Mutating a minibinder against a putative chromosome region maintenance protein

The target, from Ecdysozoa and possibly one domain of the full protein: MADQATKLLDFSEKLDINLLDNIVTCMYSGSGEQQKLAQEILTHLKEHPEAWTRVDTILEYSNNLQTKYFALQILEQVIKTRWKVLPRNQCDDKRFFNKKYIVA

The starting binder, 73 residues with three helices: MSEKKPKKFIKIIRYAIKKIYKIIKKSSPDNRKILRKFFRKYKKFLPAIRDDRPDEAPKYLKKMMKLVKRLIK

A model of the two together, with the target as the first chain:
Amino acid sequence: MADQATKLLDFSEKLDINLLDNIVTCMYSGSGEQQKLAQEILTHLKEHPEAWTRVDTILEYSNNLQTKYFALQILEQVIKTRWKVLPRNQCDDKRFFNKKYIVA
Amino acid sequence: MSEKKPKKFIKIIRYAIKKIYKIIKKSSPDNRKILRKFFRKYKKFLPAIRDDRPDEAPKYLKKMMKLVKRLIK
């Protein structure tokens, strides 16, 4: 689980939806140490400054309502805390604005 | 004046809410009243995001999320 948590928090790689669904399920239905670890992983993911870039992938490919709700928590977090700075480092790049296609 | 939200961010938000709306709709026929409340908040949330009203937008999103949370218990 700890090694898989590192994968989820690595925004240079493709999001592993099945891994995310498993961790979310563990938070809701698990117990003990595994549940606490899952909650900690999801808290770190939710607070990550790039987490909002994952939201469309989560909503498109997860079939788990609990995971889709987690995607809404990501949106809430970013709107409440980072609205004015998001995505400022990439927004000043003209390729990011008004591009027909933007590759993450 | 130069504080523009990127079109991609607003597009992701719209997509996210639309997907959740469809999920609520599919989850049970009894969710129609929750769905109506959700849609009413969404209609206020989207302009608040587009018009850069940061004190209003989180308020409406929080209300929408509260409705969704009732469905996953």
């Amino acid at each position: 689980m700890a090694d898989q948590a590192t994968k989820l928090l690595d925004f240079s790689e493709k999001l592993d939806i099945n891994l995310l669904d498993n961790i979310v399920t563990c938070m809701y239905s698990g117990s003990g140490e595994q549940q606490k670890l899952a909650q900690e992983i999801l808290t770190h993911l939710k607070e990550h400054p790039e987490a909002w870039t994952r939201v469309d992938t989560i909503l498109e490919y997860s079939n788990n309502l609990q995971t889709k709700y987690f995607a809404l928590q990501i949106l809430e977090q970013v709107i409440k805390t980072r609205w004015k700075v998001l995505p400022r480092n990439q927004c000043d790049d003209k390729r990011f604005f008004n591009k027909k296609y933007i590759v993450a | 004046m130069s504080e523009k939200k990127p079109k991609k961010f607003i597009k992701i938000i719209r997509y996210a809410i639309k997907k959740i709306y469809k999920i609520i709709k599919k989850s049970s026929p009894d969710n129609r009243k929750i769905l109506r409340k959700f849609f009413r908040k969404y209609k206020k949330f989207l302009p608040a995001i587009r018009d850069d009203r940061p004190d209003e937008a989180p308020k409406y999103l929080k209300k929408m999320m509260k409705l969704v949370k009732r469905l996953i218990k």

The target site is mostly helical. It combines nonpolar and aromatic residues (Trp52, Val55, Leu59, Leu65, Tyr69, Leu72, Leu75, Ile79 and the loop residue Trp83) with acidic Asp56, Glu60 and Glu76 and basic Lys68 and Lys80. Each trial mutates the binder, beginning from the best design so far. All structures and outcomes here come from computation, and none has been checked by experiment.

Problem 1. Is the variant with p.Ile49Thr and p.Leu61Ile predicted to be a better binder than the starting design?

Solution. No, it is predicted to be poorer, and is dropped. Ile49 in helix 2 originally rests on target Ile79 and Trp83, and Leu61 in helix 3 on target Leu75 and Glu76. The variant cannot be placed reliably, so its contacts are unknown. Polar threonine or a differently branched side chain at 61 could disturb this packing.

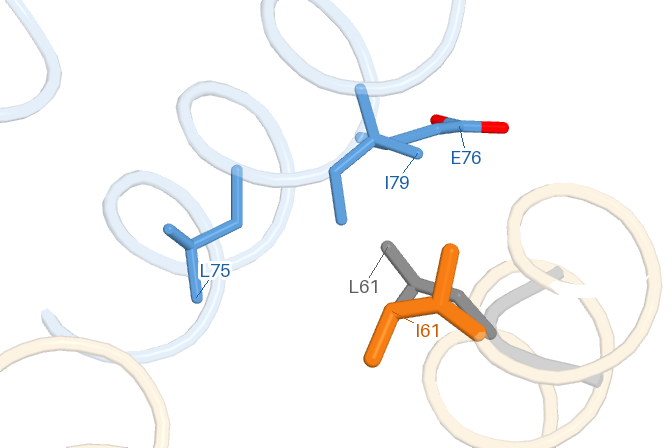
The p.Leu61Ile variant laid onto the earlier pose near target Leu75, Glu76 and Ile79, with the old side chain gray, the new one orange and target residues blue. The close-ups each come from a single predicted structure, whose polar contacts are dashed; some don't hold up in repeat predictions, and the text doesn't count them.

Problem 2. Do p.Lys5Glu and p.Ile72Met improve predicted recognition of the target?

Solution. No, modelled recognition worsens greatly, and no dependable pose emerges. Beforehand, Lys5 in helix 1 only grazes target Trp83, Lys84 and Leu86, while Ile72 in helix 3 sits against target Tyr28, Leu65, Gln66 and Tyr69. This trial cannot separate the charge reversal from the change of shape, and neither is kept.

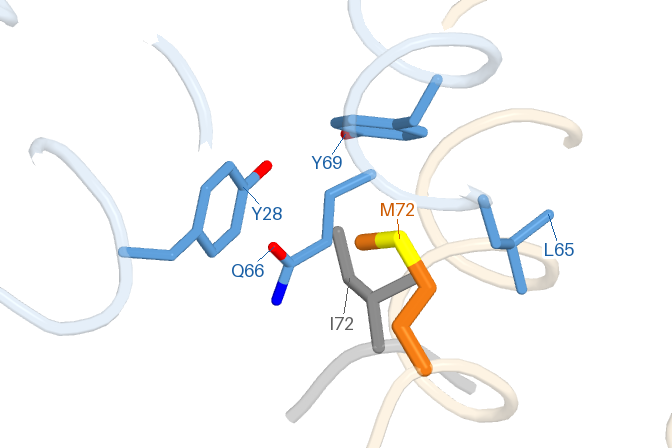
Close-up of p.Ile72Met with target Tyr28, Leu65, Gln66 and Tyr69.

Problem 3. True or false: with p.Ile13Ser and p.Leu61Val, predicted binding stays about the same?

Solution. False; the variant is predicted to bind far worse and is discarded. Ile13 in helix 1 starts in light contact with target Leu75 and Ile79, and Leu61 also covers that Leu75. The new arrangement is uncertain, but both replacements are smaller and may leave this nonpolar patch poorly covered.

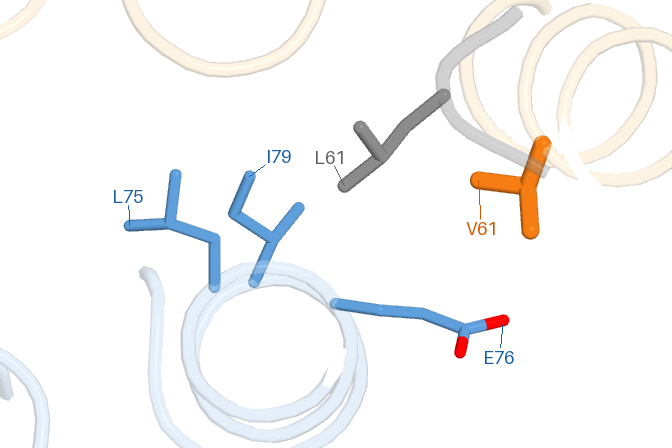
The p.Leu61Val variant laid onto the earlier pose, near target Leu75, Glu76 and Ile79.

Problem 4. Are p.Leu71Thr and p.Ile72Leu expected to give a better binder?

Solution. No, a poorer one is expected, so both are left behind. In helix 3, Leu71 just reaches target Leu65, and Ile72 fits between that leucine and target Tyr28, Gln66 and Tyr69. Without a trustworthy model of the variant, added polarity and altered branching both remain possible causes.

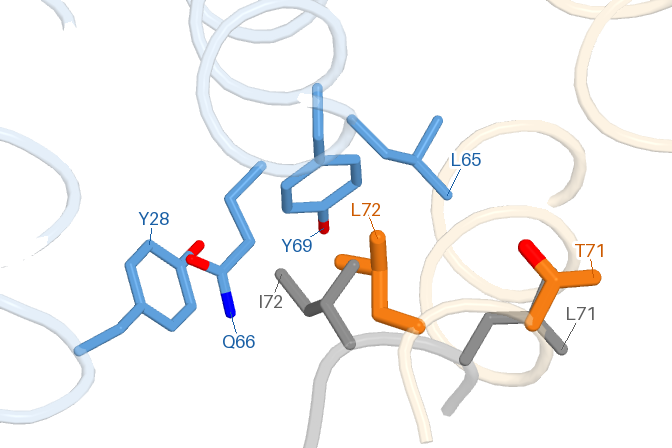
Close-up of p.Ile72Leu and p.Leu71Thr with target Tyr28, Leu65, Gln66 and Tyr69.

Problem 5. Does predicted recognition improve with p.Phe9Lys and p.Ala16Tyr, both in helix 1?

Solution. No, it worsens, and the pair is rejected. In the starting pose, Phe9 nestles among target Trp52, Val78, Ile79 and Trp83, and Ala16 brushes target Val55, Leu59 and Leu75. The variant finds no convincing pose. Lysine may suit that nonpolar cluster badly, or tyrosine may crowd the space alanine occupies.

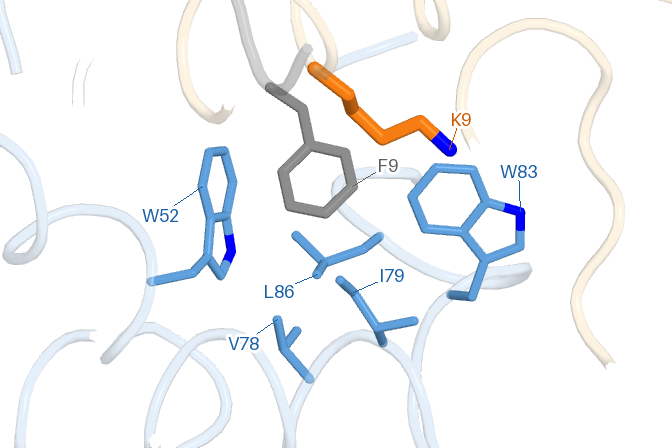
The p.Phe9Lys variant laid onto the earlier pose, near target Trp52, Val78, Ile79 and Trp83.

Problem 6. True or false: p.Leu61Arg with p.Val68Gln leaves predicted binding about equal?

Solution. False; it becomes far worse, and the starting design stays. These helix 3 residues originally meet target Leu75 and Glu76 (Leu61) and target Tyr69 (Val68). Arginine could in principle pair with the glutamate, but no reliable pose shows this. Losing nonpolar packing at either position is a plausible cause.

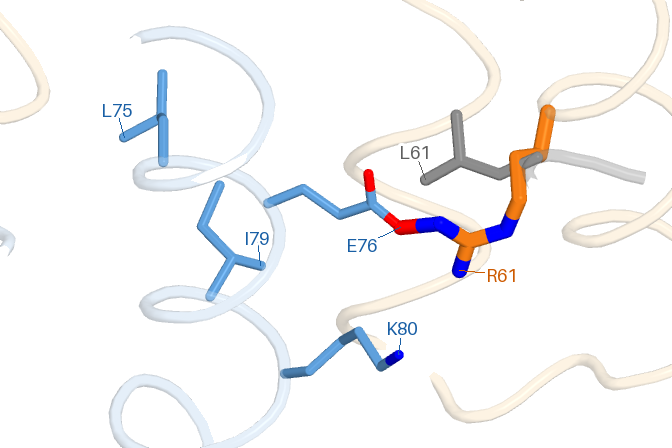
Close-up of p.Leu61Arg with target Leu75, Glu76, Ile79 and Lys80.

Problem 7. Is the variant with p.Lys8Phe and p.Lys62Arg predicted to be a better binder?

Solution. No, they are on par, and it is not adopted. Lys8 in helix 1 has no stable target contact, and phenylalanine only skims target Trp52. In helix 3, Arg62 gains a salt bridge to target Glu76 but, like the lysine, lies near positive target Lys80. That repulsion may limit the benefit.

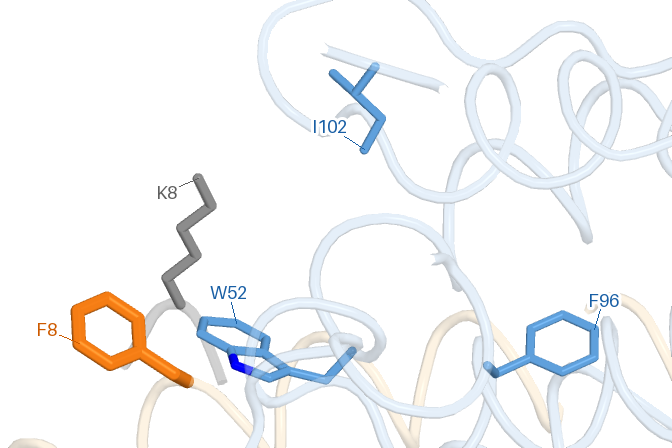
Close-up of p.Lys8Phe with target Trp52, Phe96 and Ile102.

Problem 8. Does p.Ile72Met alone improve predicted recognition?

Solution. No; it is essentially unaffected, and isoleucine stays. Flexible, nonpolar methionine keeps the contacts with target Tyr28, Leu65, Gln66 and Tyr69. The large loss in trial 2 therefore points to p.Lys5Glu, alone or in combination.

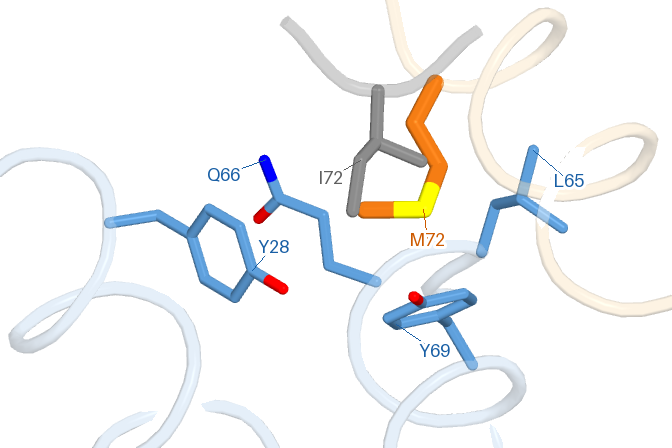
Close-up of p.Ile72Met with target Tyr28, Leu65, Gln66 and Tyr69.

Problem 9. True or false: the p.Ile12Arg variant and the starting design are predicted to bind about equally?

Solution. False; the variant is predicted to bind better and becomes the best design so far. In helix 1, Ile12 lies on target Trp52 and Val55, whereas Arg12 lies along target Asp56 and forms a salt bridge with it. The binder shifts, bringing its Ile10 onto target Phe97 and its Val68 onto target Leu65. Charge pairing probably favors this placement.

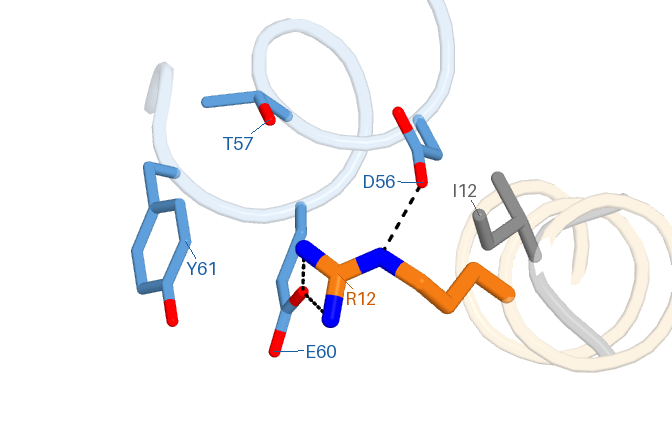
Close-up of p.Ile12Arg with target Asp56, Thr57, Glu60 and Tyr61, the old binder laid onto the new pose.

Problem 10. Is p.Arg12Leu expected to make a better binder than the best design so far?

Solution. No, a poorer one is expected, so arginine stays. Leucine touches target Val55, Asp56 and Leu75 but cannot make the salt bridge. The pose moves, gaining some packing while losing both contacts just acquired by binder Ile10 and Val68. With isoleucine and leucine both trailing arginine, charge appears more useful here than nonpolar bulk.

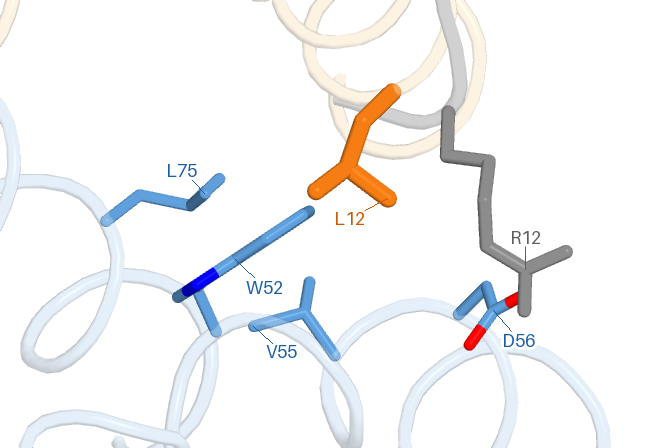
Close-up of p.Arg12Leu with target Trp52, Val55, Asp56 and Leu75, the old binder laid onto the new pose.

Problem 11. Do p.Pro6Leu, p.Ile10Glu and p.Pro58Trp improve predicted recognition?

Solution. No, it worsens, and none is retained. In helix 1, Leu6 reaches target Trp83 where proline has no steady partner, but Glu10 gives up isoleucine's contact with target Phe97. In helix 3, Trp58 keeps proline's contact with target Lys80 and hydrogen-bonds to target Glu76, yet leaves target Ile79. Binder Ile20 also slips off target Leu72. The lost nonpolar contacts may outweigh the gains.

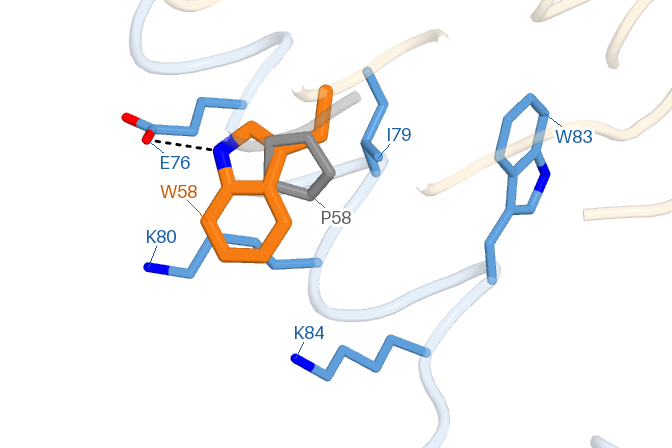
Close-up of p.Pro58Trp with target Glu76, Ile79, Lys80 and Trp83.

Problem 12. True or false: p.Pro6Gln with p.Ile13Val leaves predicted binding about equal?

Solution. False; predicted binding improves, and both are carried forward. Gln6 settles on target Trp83, and Val13 adds target Leu75 to isoleucine's contact with target Asp56. Binder Ala16 and Ile23 now reach target Glu60 and Asn63, respectively. Helix 1 may seat better with a smaller residue at 13 or without the rigid proline, but neither mutation is isolated.

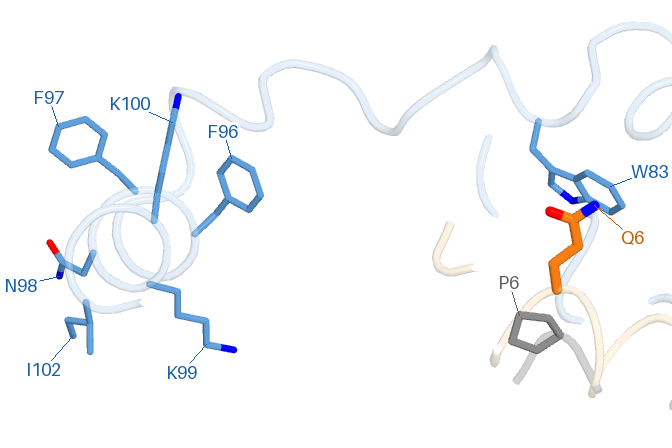
Close-up of p.Pro6Gln with target Trp83, Phe96, Phe97 and nearby residues.

Problem 13. Is the variant with p.Lys19Asn, p.Asp52Trp and p.Val68Met predicted to be a better binder?

Solution. No, it is predicted to be poorer and is set aside. The binder's new loop tryptophan meets target Trp83, where aspartate has no steady contact, and Met68 extends valine's reach from target Leu65 and Tyr69 to target Lys68 and Leu72. However, neutral Asn19 hardly touches target Glu60, which lysine lies against. Binder Val13, Ile20 and Ile23 also lose contacts as the pose shifts, so the added bulk may unseat helix 1.

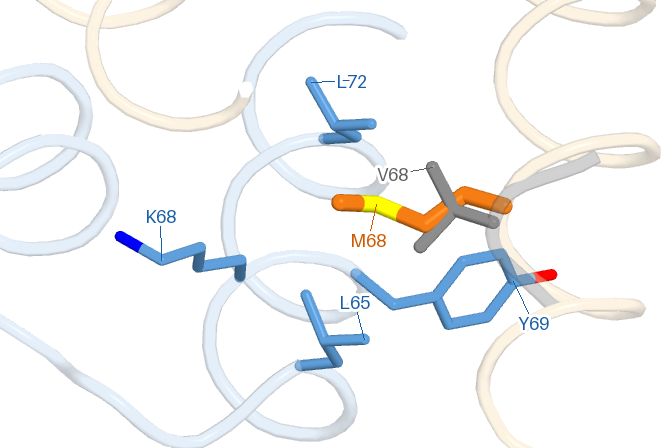
Close-up of p.Val68Met with target Leu65, Lys68, Tyr69 and Leu72, the old binder laid onto the new pose.

Problem 14. Do p.Val13Ile, p.Leu61Lys and p.Val68Ile improve predicted recognition?

Solution. No, it worsens sharply, and all three are dropped. Beforehand, Val13 and Leu61 both cover target Leu75, and Val68 rests on target Leu65 and Tyr69. The variant has no credible pose. Every replacement of Leu61 accompanies a loss, suggesting that leucine's shape and nonpolar character matter, although it never changes alone.

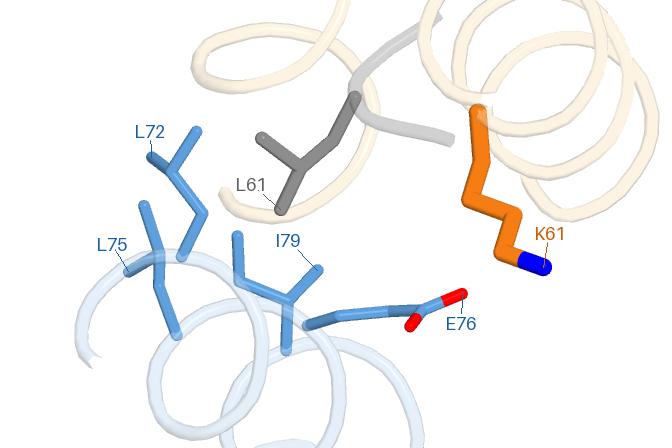
The p.Leu61Lys variant laid onto the earlier pose, near target Leu72, Leu75, Glu76 and Ile79.

Problem 15. True or false: the p.Pro58Val variant and the best design so far are predicted to bind about equally?

Solution. True, and proline stays after this trial. Valine, also compact and nonpolar, sits on the same target Ile79 and Lys80. A shift in pose adds contacts for binder Ala16, Lys19 and Lys62 without a clear benefit.

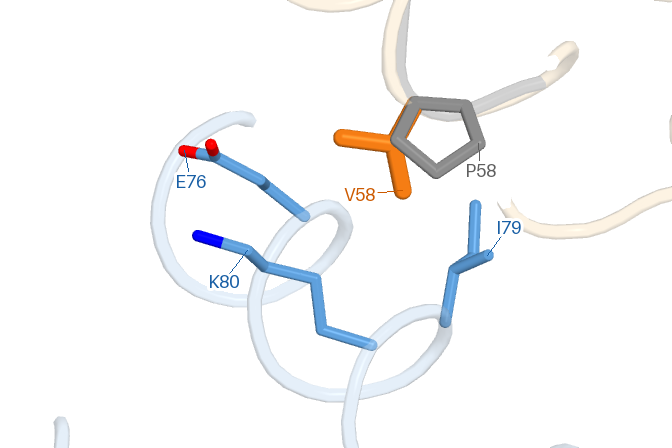
Close-up of p.Pro58Val with target Glu76, Ile79 and Lys80, the old binder laid onto the new pose.

Problem 16. Is p.Lys62Gln expected to make a better binder?

Solution. No, the two are on par, and lysine is kept. Its salt bridge to target Glu76 in the current pose gives way to a hydrogen bond and packing with the same residue. A long polar side chain seems sufficient here, charged or not.

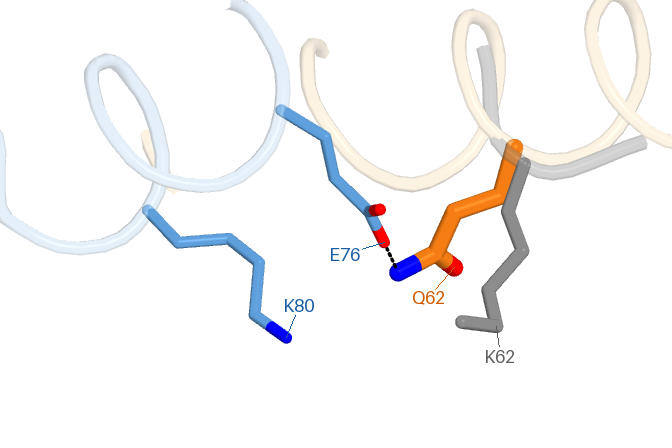
Close-up of p.Lys62Gln with target Glu76 and Lys80.

Problem 17. Do p.Phe9Arg, p.Lys22Arg and p.Pro58Val improve predicted recognition?

Solution. Yes, it improves, and all three are carried forward. Phe9 contacts target Trp52, Val55, Leu75 and Trp83, while Arg9 lies on target Trp52 and Thr53. Helix 1 moves, bringing its Gln6 and Ile10 onto that tryptophan too, though its Val13 leaves target Leu75. Position 22 has no steady target contact either way, and Val58 keeps target Ile79 and Lys80. Since p.Pro58Val alone is neutral, Arg9 is the likeliest contributor, but it is not isolated, and lysine here accompanies a loss in trial 5.

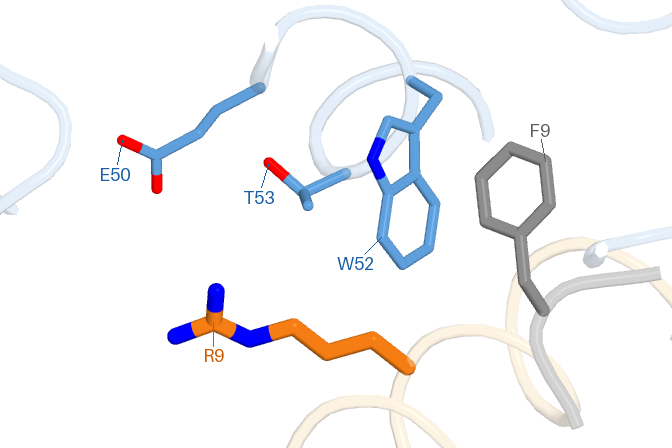
Close-up of p.Phe9Arg with target Glu50, Trp52 and Thr53, the old binder laid onto the new pose.

Problem 18. True or false: p.Ile10Thr leaves predicted binding about equal?

Solution. False; the variant is predicted to bind far worse, so isoleucine stays. Ile10 lies against target Trp52 and Val85, while the smaller, polar threonine holds no steady contact. The pose shifts, binder Gln6 leaves target Trp52, Arg9 leaves target Thr53, and Lys19 loses its salt bridge to target Glu60. Ile10 appears to anchor helix 1, consistent with the loss involving glutamate in trial 11.

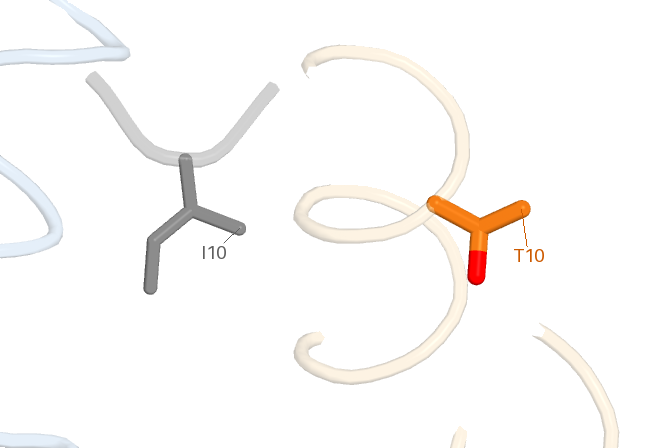
Close-up of p.Ile10Thr, the old binder laid onto the new pose, with no target residue near enough to be drawn.

The best design overall comes from trial 17 and carries p.Pro6Gln, p.Phe9Arg, p.Ile12Arg, p.Ile13Val, p.Lys22Arg and p.Pro58Val. It is predicted to bind far better than the starting design, with a confidently modelled interface.

Its sequence is: MSEKKQKKRIKRVRYAIKKIYRIIKKSSPDNRKILRKFFRKYKKFLPAIRDDRPDEAVKYLKKMMKLVKRLIK

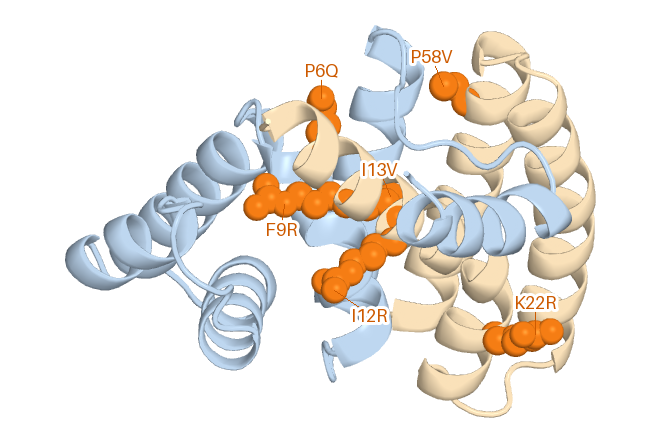
The final complex, with the target pale blue, the binder pale orange and side chains that differ from the start as orange spheres.

Against this target, the predictions favor a nonpolar core of contacts with polar edges. On binder helix 1, they favor nonpolar Ile10 against target Trp52 and Val85, with Gln6 and Arg9 beside that tryptophan. Binder Val13 and Ala16 lie over target Asp56, Lys19 pairs with target Glu60, and Ile17 and Ile20 cover target Leu75 and Leu72. Arginine is preferred at 12, although its salt bridge is no longer evident in the final pose.

On helix 2, Phe45 and Ile49 cover target Ile79. On helix 3, the predictions favor compact proline or valine at 58, leucine at 61 against target Leu75, and a long polar residue at 62 facing target Glu76. Nonpolar binder residues at 65, 68 and 72 surround target Tyr69, with isoleucine or methionine acceptable at 72. The clearest things to avoid are polar residues at 10 and aliphatic ones at 12. Evidence from combined mutations also argues against replacing Leu61 or placing glutamate at 5.